Scientist: The target is the bacterial transcription antitermination protein NusB: MNNPSTPSARRKARRFTLQALYQWQLAGAAVSDIEAQFLANQDFAKVDREYFHDLLHGVLGQVKTLDEQLTPYLDRRVEELSQVEKAILRLGAFELKERQDVPYRVVINEGIELAKVFGAEDSFKYVNGVLDKLARQLRYAEASERRPRD

The starting design is this nanobody: QVQLQESGGGLVQPGGSLRLSCAASGFTSGIQYMSWVRQAPGEGREWVSSIAVGGAATYYDDSVKGRFTIARDNVKNTLYLLMDSLKSDDTAVYYCTTLVMFVTSGGGGEVWGQGTQVTVSS

Backbone model:
């Protein structure tokens, strides 16, 4: 049975992906083991499982590239970011780079929402600033068509 | 929301043992993953060990494997770190930390305890 993915199901997938990335950043276990742990121990009934898989494996398959793309827009070294900010920015960078089917404004807004839920006070402002700059680089055509630079 | 309090630190000789405790209180049903992190004087934070609350999965930094054991008592909502064969390099403030998953009350995020000092000195 094929059900269309909903924004809510994808939002839940992003929340699980954030938590999986957090665990990986601390412990460094194999991606497949982390994924199996989540599928076995968390409720995926209303989660877009394919999106969770794509995000998790996609980010962790290219962490160095994503960090390199983020670095020009950070105010500190990647290693100095909180684990939550690091995970949110890596996830957002991946979506901007590899998920062209997701409008860049949606990627940024979802990153802000993750930061509001899980981040420190005002983390969402930092996340917004970094992802907006990165979107201008990675989504130049889309960003230029919709408005002049703010 | 969730509060974490470490205890059990102290002064021990090399080769000695300690058991650290981290009591979790508040809305603890949102805790899915708990960790020990340490910070030596003048150093950055160093991850030590983690445990997934829903399963038996435990993880250790290479520098502590075979010497430290992480455990959780789900009834008491208490995280433990059993430290054996302590070395001077283990001297640090030890923190427990977690990332809370639920946002039903509008809260969530990373929670840290205040830390407990472990000093290994001859």
């Amino acid at each position: 049975m094929n059900n269309p993915s909903t924004p809510s199901a994808r939002r839940k997938a992003r929340r699980f992906t954030l938590q999986a990335l957090y665990q990986w950043q601390l412990a460094g276990a194999a991606v497949s083991d982390i994924e199996a742990q989540f599928l076995a121990n968390q409720d995926f009934a209303k989660v877009d499982r394919e999106y969770f898989h794509d995000l998790l494996h996609g980010v962790l398959g290219q962490v160095k590239t994503l960090d390199e793309q983020l670095t020009p827009y950070l105010d500190r070294r990647v290693e100095e970011l909180s684990q939550v900010e690091k995970a949110i920015l890596r996830l957002g960078a991946f979506e901007l780079k590899e998920r062209q089917d997701v409008p860049y404004r949606v990627v940024i807004n979802e990153g802000i929402e993750l930061a509001k839920v899980f981040g420190a006070e005002d983390s969402f402002k930092y996340v917004n600033g970094v992802l907006d700059k990165l979107a201008r680089q990675l989504r130049y055509a889309e960003a230029s068509e919709r408005r002049p630079r703010d | 929301q969730v509060q974490l309090q470490e205890s059990g630190g102290g002064l021990v000789q090399p080769g000695g043992s300690l058991r650290l405790s981290c009591a979790a209180s508040g809305f603890t049903s949102g805790i899915q993953y708990m960790s020990w992190v340490r910070q030596a004087p003048g150093e950055g934070r160093e991850w030590v060990s983690s445990i997934a609350v829903g399963g038996a999965a435990t993880y250790y930094d290479d520098s502590v494997k075979g010497r430290f054991t992480i455990a959780r008592d789900n009834v008491k909502n208490t995280l433990y770190l059993l430290m054996d064969s302590l070395k001077s390099d283990d001297t640090a403030v030890y923190y427990c930390t977690t990332l809370v998953m639920f946002v039903t009350s509008g809260g969530g995020g990373e929670v840290w305890g205040q830390g407990t000092q472990v000093t290994v000195s001859s």

How does it sit on the target?

Colleague: All structures here are predicted, and the binding outcomes are computed from them, not measured. Numbering runs sequentially along each chain, with no antibody scheme.

The nanobody covers a mostly helical surface. In CDR1, Gln32 hydrogen-bonds to NusB's Gln42, and Tyr33 rests against NusB's Gln23. Framework Trp47 covers target Leu26 and Ala27. In CDR2, Tyr59 lies over target Ala27 and Ala29 and hydrogen-bonds to target Gln37. In CDR3, Leu99 meets target Gln19, Tyr22 and Phe118, Met101 meets target Phe16 and Gln19, and Glu110 hydrogen-bonds to target Tyr22.

Scientist: Ser35 in CDR1 grazes target Leu26. What is the expected outcome of Ser35Met?

Colleague: Binding is likely much impaired relative to the start. No reliable bound arrangement emerges, perhaps because there is too little room for a long side chain.

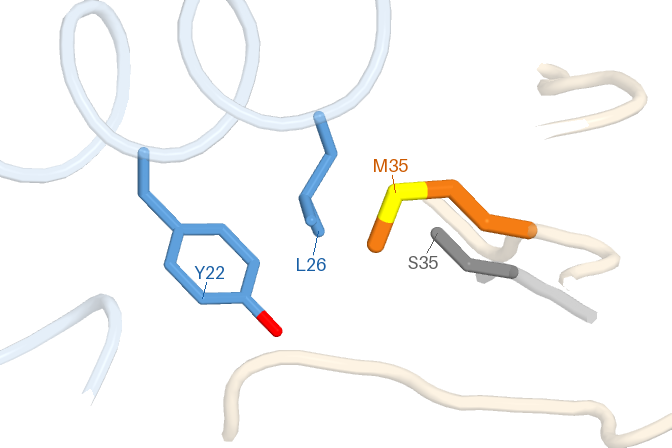
Ser35Met beside target Tyr22 and Leu26, with the old side chain gray, the new one orange and target residues blue. These views use one predicted model apiece and draw its polar contacts as dashes; only those that persist from model to model count as bonds in the text.

Scientist: If I put Ser35Ile beside that same leucine, does binding go down?

Colleague: Yes, predicted binding drops sharply, again without a dependable pose. Both a flexible and a branched hydrophobic residue fare badly, suggesting that this site needs serine's small size or its hydroxyl.

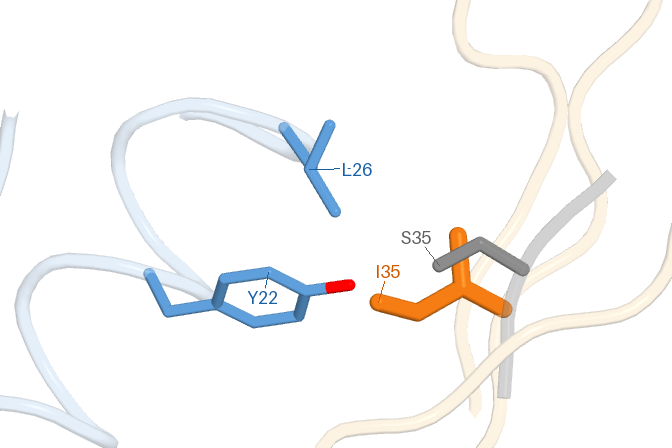
Ser35Ile beside target Tyr22 and Leu26.

Scientist: Gly109 in CDR3 brushes target Val117 and Phe118. How does Gly109Asp alter the interaction?

Colleague: The modelled interaction is greatly diminished, and the nanobody's placement becomes uncertain. A charge beside those nonpolar residues may be costly, or the loop may need glycine's flexibility.

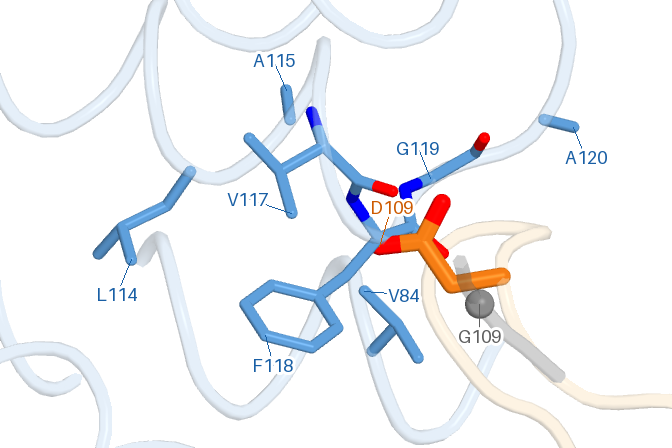
Gly109Asp laid onto the earlier pose, near target residues including Val84, Val117 and Phe118.

Scientist: Gly54 in CDR2 just reaches target Asn41, and Val100 in CDR3 just reaches target Phe118. What should I expect from Gly54Leu + Val100Asp?

Colleague: Binding is likely improved, making this variant the current lead. Leu54 packs against target Asn41, while Asp100 stays in marginal contact with target Phe118. Binder Leu99 loses its packing with target Gln19, and binder Glu110 its hydrogen bond to target Tyr22. The added packing or a more polar loop could help, but neither substitution can be credited alone.

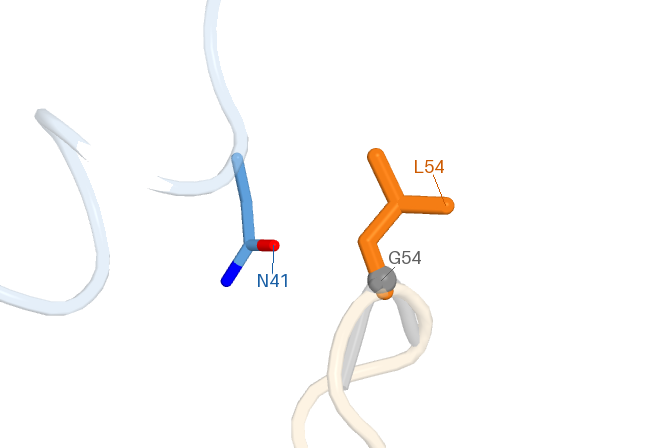
Gly54Leu beside target Asn41.

Scientist: Gly55 in CDR2 skims target Asn41, while Phe102 in CDR3 has no consistent partner. Does Gly55Gln + Phe102Tyr lower binding?

Colleague: Yes, it is predicted to drop. Gln55 lies against target Gln37 and hydrogen-bonds to target Asn41, and Tyr102 remains unengaged. Those added contacts don't explain the decline.

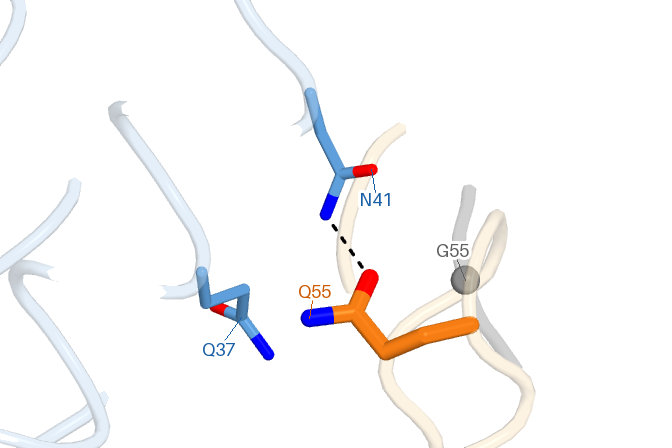
Gly55Gln beside target Gln37 and Asn41.

Scientist: Binder Tyr59 covers target Ala27 and Ala29, and binder Glu110 now rests on target Gln83. What does Tyr59Trp + Glu110Leu do?

Colleague: It greatly diminishes the computed interaction, leaving no trustworthy pose. Tryptophan may be too bulky over the alanines, or leucine may poorly replace the carboxylate.

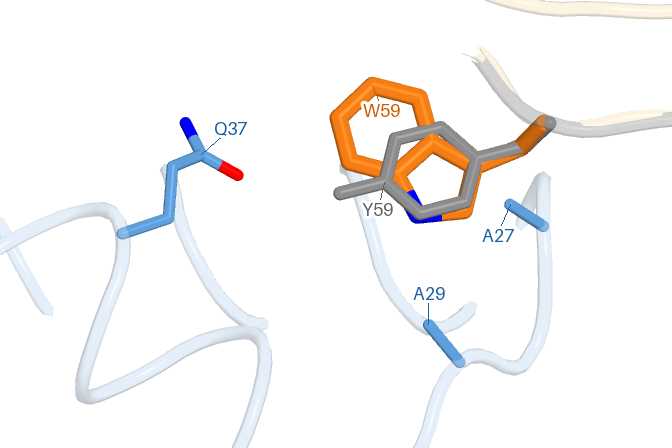
Tyr59Trp laid onto the earlier pose, with target Ala27, Ala29 and Gln37.

Scientist: Tyr33 in CDR1 sits against target Tyr22 and Gln23. What is the forecast for Tyr33Phe?

Colleague: Likely improved binding, so it joins the current lead. Phe33 keeps the contact with target Gln23. Elsewhere, binder Val103 gains a backbone hydrogen bond to target Arg15, while binder Gln32 loses one to target Gln19. The ring seems to be the useful part, and the hydroxyl may cost more to take out of water than it repays.

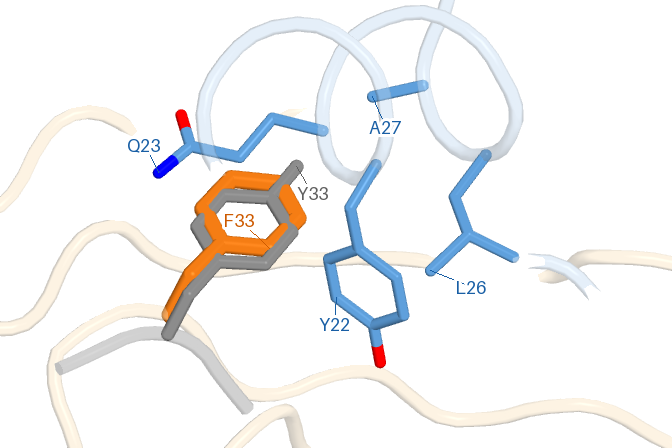
Tyr33Phe among target Tyr22, Gln23, Leu26 and Ala27.

Scientist: Binder Tyr59 covers the two target alanines and hydrogen-bonds to target Gln37, while binder Glu110 meets target Gln83 and Val84. Does binding fall with Tyr59Asn + Glu110Asp?

Colleague: Yes, it is expected to fall steeply, and no convincing complex forms. Both side chains get shorter and may no longer reach their partners, though their effects can't be separated.

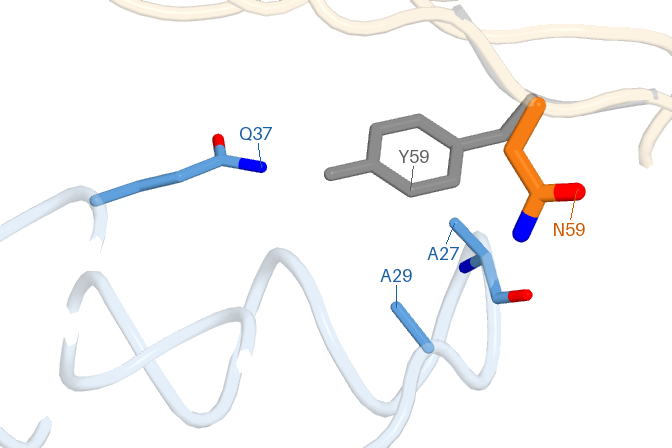
Tyr59Asn laid onto the earlier pose, with target Ala27, Ala29 and Gln37.

Scientist: How does Glu110Val alone, at that contact with target Gln83 and Val84, change the interaction?

Colleague: The predicted interaction is much weaker, with no settled pose. Valine gives up both glutamate's reach and its charge, and either could matter.

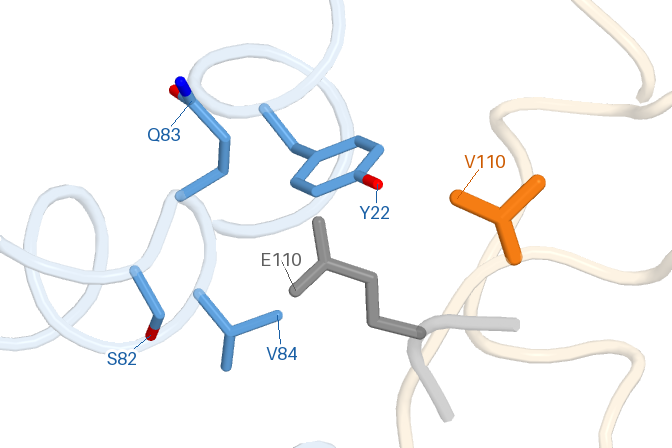
Glu110Val near target Tyr22, Ser82, Gln83 and Val84.

Scientist: And what is expected from Glu110Trp, a larger residue at the same contact?

Colleague: Binding is likely far poorer than the current lead's, and the placement is again unreliable. With small and large nonpolar replacements both disfavored, the site probably suits glutamate's slim shape and polar tip.

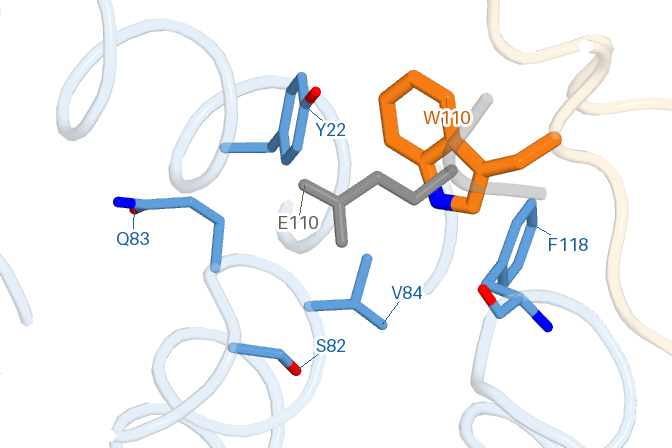
Glu110Trp near target Tyr22, Ser82, Gln83, Val84 and Phe118.

Scientist: Binder Phe102 now grazes target Arg15. If I introduce Phe102Asp, does binding go down?

Colleague: No, predicted binding goes up, and this becomes the current lead. Asp102 has no lasting target contact, and the backbone hydrogen bond from binder Val103 to target Arg15 disappears, so contacts don't explain the gain. Possibly an exposed position prefers a charge to an aromatic ring, or the arginine attracts it from a distance.

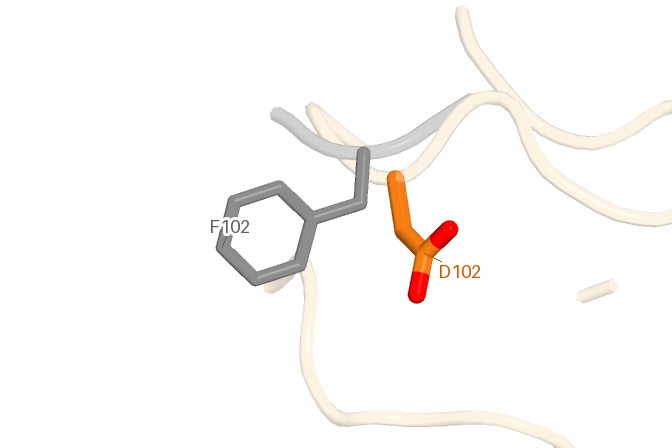
Phe102Asp, with no target residue close enough to draw.

Scientist: Ala57 in CDR2 lightly touches target Gln37. How does Ala57His affect the interaction?

Colleague: It leaves the modelled interaction about the same and isn't carried forward. His57 does pack against that glutamine, but extra contact there apparently adds little.

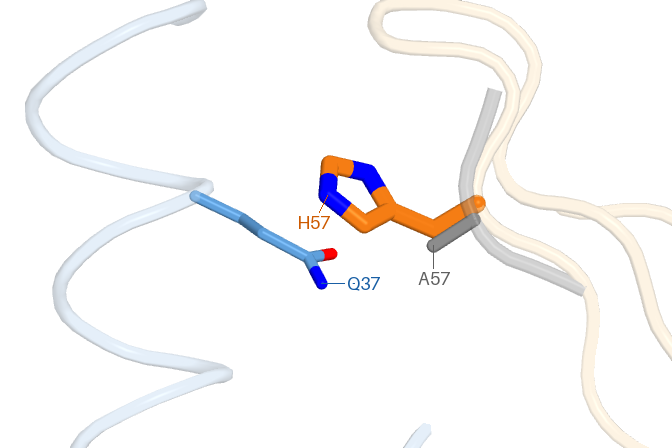
Ala57His beside target Gln37.

Scientist: In the current lead, Phe33 contacts target Tyr22 and Gln23. What is the outlook for Phe33His?

Colleague: Likely severely impaired binding. His33 holds on to target Gln23 but no longer packs against target Tyr22. Phenylalanine outranks both histidine and tyrosine, which suggests a preference for a wholly nonpolar ring.

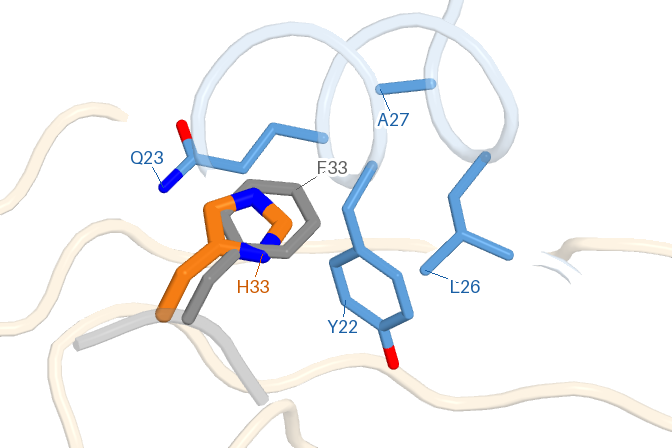
Phe33His among target Tyr22, Gln23, Leu26 and Ala27.

Scientist: Leu99 in CDR3 leans on target Tyr22. Does Leu99Val reduce binding?

Colleague: Yes, the computed drop is large. Val99 still meets that tyrosine, so no lost partner accounts for it. The shorter, beta-branched residue may fill the space less well or shift the loop.

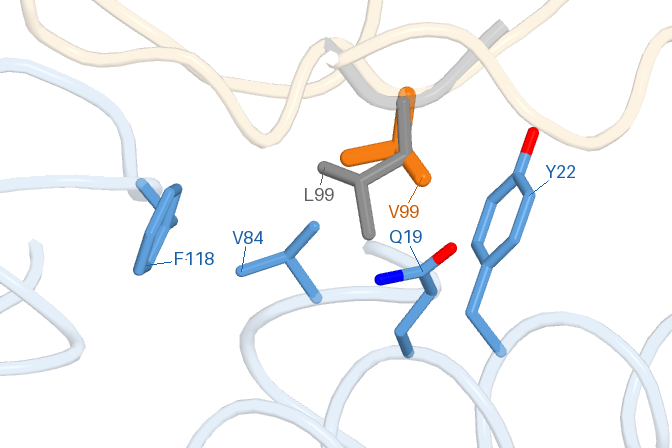
Leu99Val among target Gln19, Tyr22, Val84 and Phe118.

Scientist: Also in CDR3, Thr98 skims target Tyr22, and Gly108 skims target Val117 and Phe118. How does Thr98Asn + Gly108Asn alter things?

Colleague: The predicted interaction is greatly diminished, with no credible pose. Polar amides may suit this largely hydrophobic patch poorly, or either substitution may distort the loop.

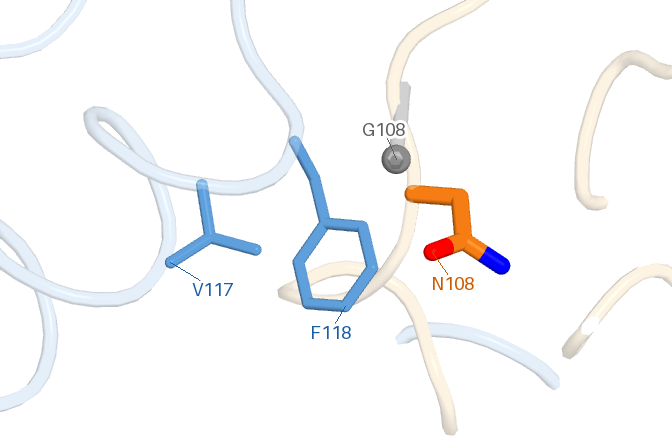
Gly108Asn laid onto the earlier pose, with target Val117 and Phe118.

Scientist: Binder Gly107 brushes target Val117, and binder Gly109 brushes both that valine and target Phe118. What should Gly107Ile + Gly109Met give?

Colleague: Likely impaired binding relative to the current lead. Both new side chains only graze those two target residues, and binder Val103 stops packing against them. Binder Leu99 picks up target Gln19 and Phe118, and binder Met101 picks up target Leu18. The bulk seems to rearrange the loop without improving its fit.

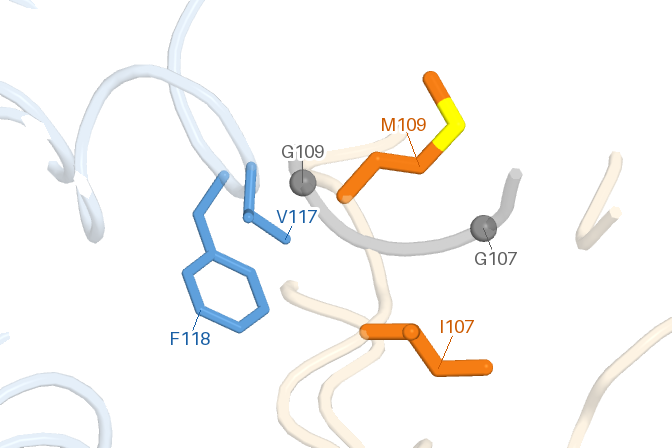
Gly107Ile + Gly109Met beside target Val117 and Phe118.

Scientist: Binder Leu54 rests on target Asn41, and binder Val103 on target Val117 and Phe118. Does binding drop with Leu54Gly + Val103Ala?

Colleague: No, it is predicted to hold roughly steady, and the current lead stays. Gly54 only skims target Asn41, and Ala103 only skims target Arg15 and Val117. Neither larger side chain appears essential, which cautions against crediting Leu54 for the earlier paired gain.

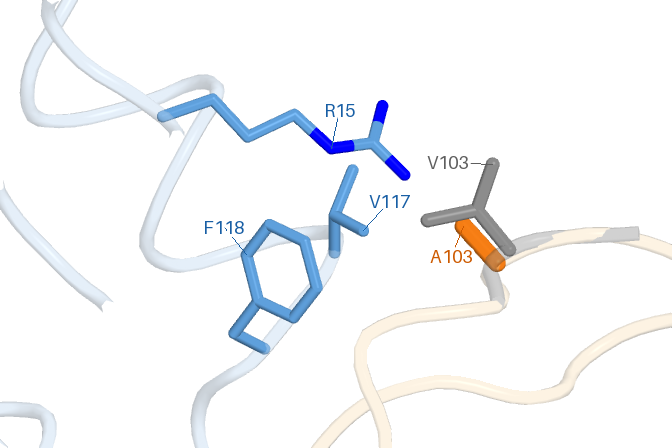
Val103Ala near target Arg15, Val117 and Phe118.

Scientist: Ala52 in CDR2 just reaches target Gln37. How does Ala52Ile + Val103Ala, trimming that same valine, change the interaction?

Colleague: The computed interaction is essentially unaltered, so neither substitution is kept. Ile52 packs against target Gln37, while Ala103 retains only a light touch on target Val117. A gain and a loss might cancel, or both may matter little.

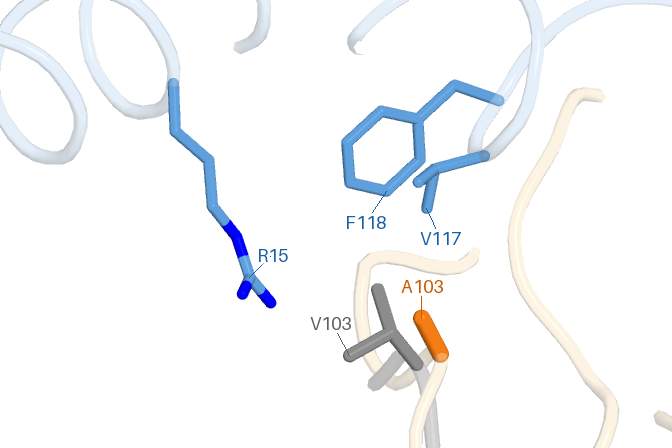
Val103Ala in this variant, with target Arg15, Val117 and Phe118.

Scientist: Which variant ranks highest overall?

Colleague: The one carrying Tyr33Phe + Gly54Leu + Val100Asp + Phe102Asp. It has a confidently modelled interface and is predicted to bind far better than the start: QVQLQESGGGLVQPGGSLRLSCAASGFTSGIQFMSWVRQAPGEGREWVSSIAVLGAATYYDDSVKGRFTIARDNVKNTLYLLMDSLKSDDTAVYYCTTLDMDVTSGGGGEVWGQGTQVTVSS

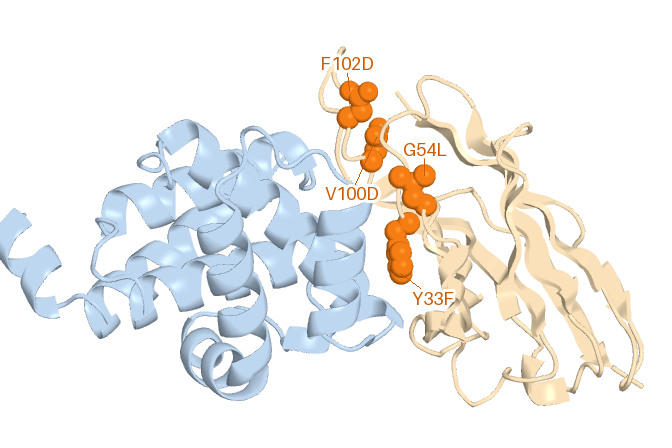
The final complex, with NusB pale blue, the nanobody pale orange and the side chains that differ from the start as orange spheres.

Scientist: So what does this target want from a binder?

Colleague: The predictions favor closely fitted nonpolar side chains against NusB's helices, especially phenylalanine at binder position 33 over target Tyr22 and Gln23, and leucine at 99 on target Tyr22. Binder Trp47 and Tyr59 cover the target's Leu26, Ala27 and Ala29 patch, and binder Met101 meets target Gln19 and Phe118. Hydrogen bonds run from binder Gln32 and Tyr59 to target Gln42 and Gln37, respectively. No variant isolates the contributions of binder positions 32, 47, 59 or 101.

On the binder, the predictions also favor glutamate at 110, serine at 35, the glycines at 107 to 109, and aspartate at 102. Aspartate at 100 is supported only as part of a pair, and positions 52, 54, 57 and 103 look more tolerant. They disfavor hydrophobic bulk at 35, polar rings at 33, a shorter residue at 99, nonpolar replacements at 110 and added side chains in the glycine stretch. Extra contacts alone are a poor guide to predicted binding on this surface.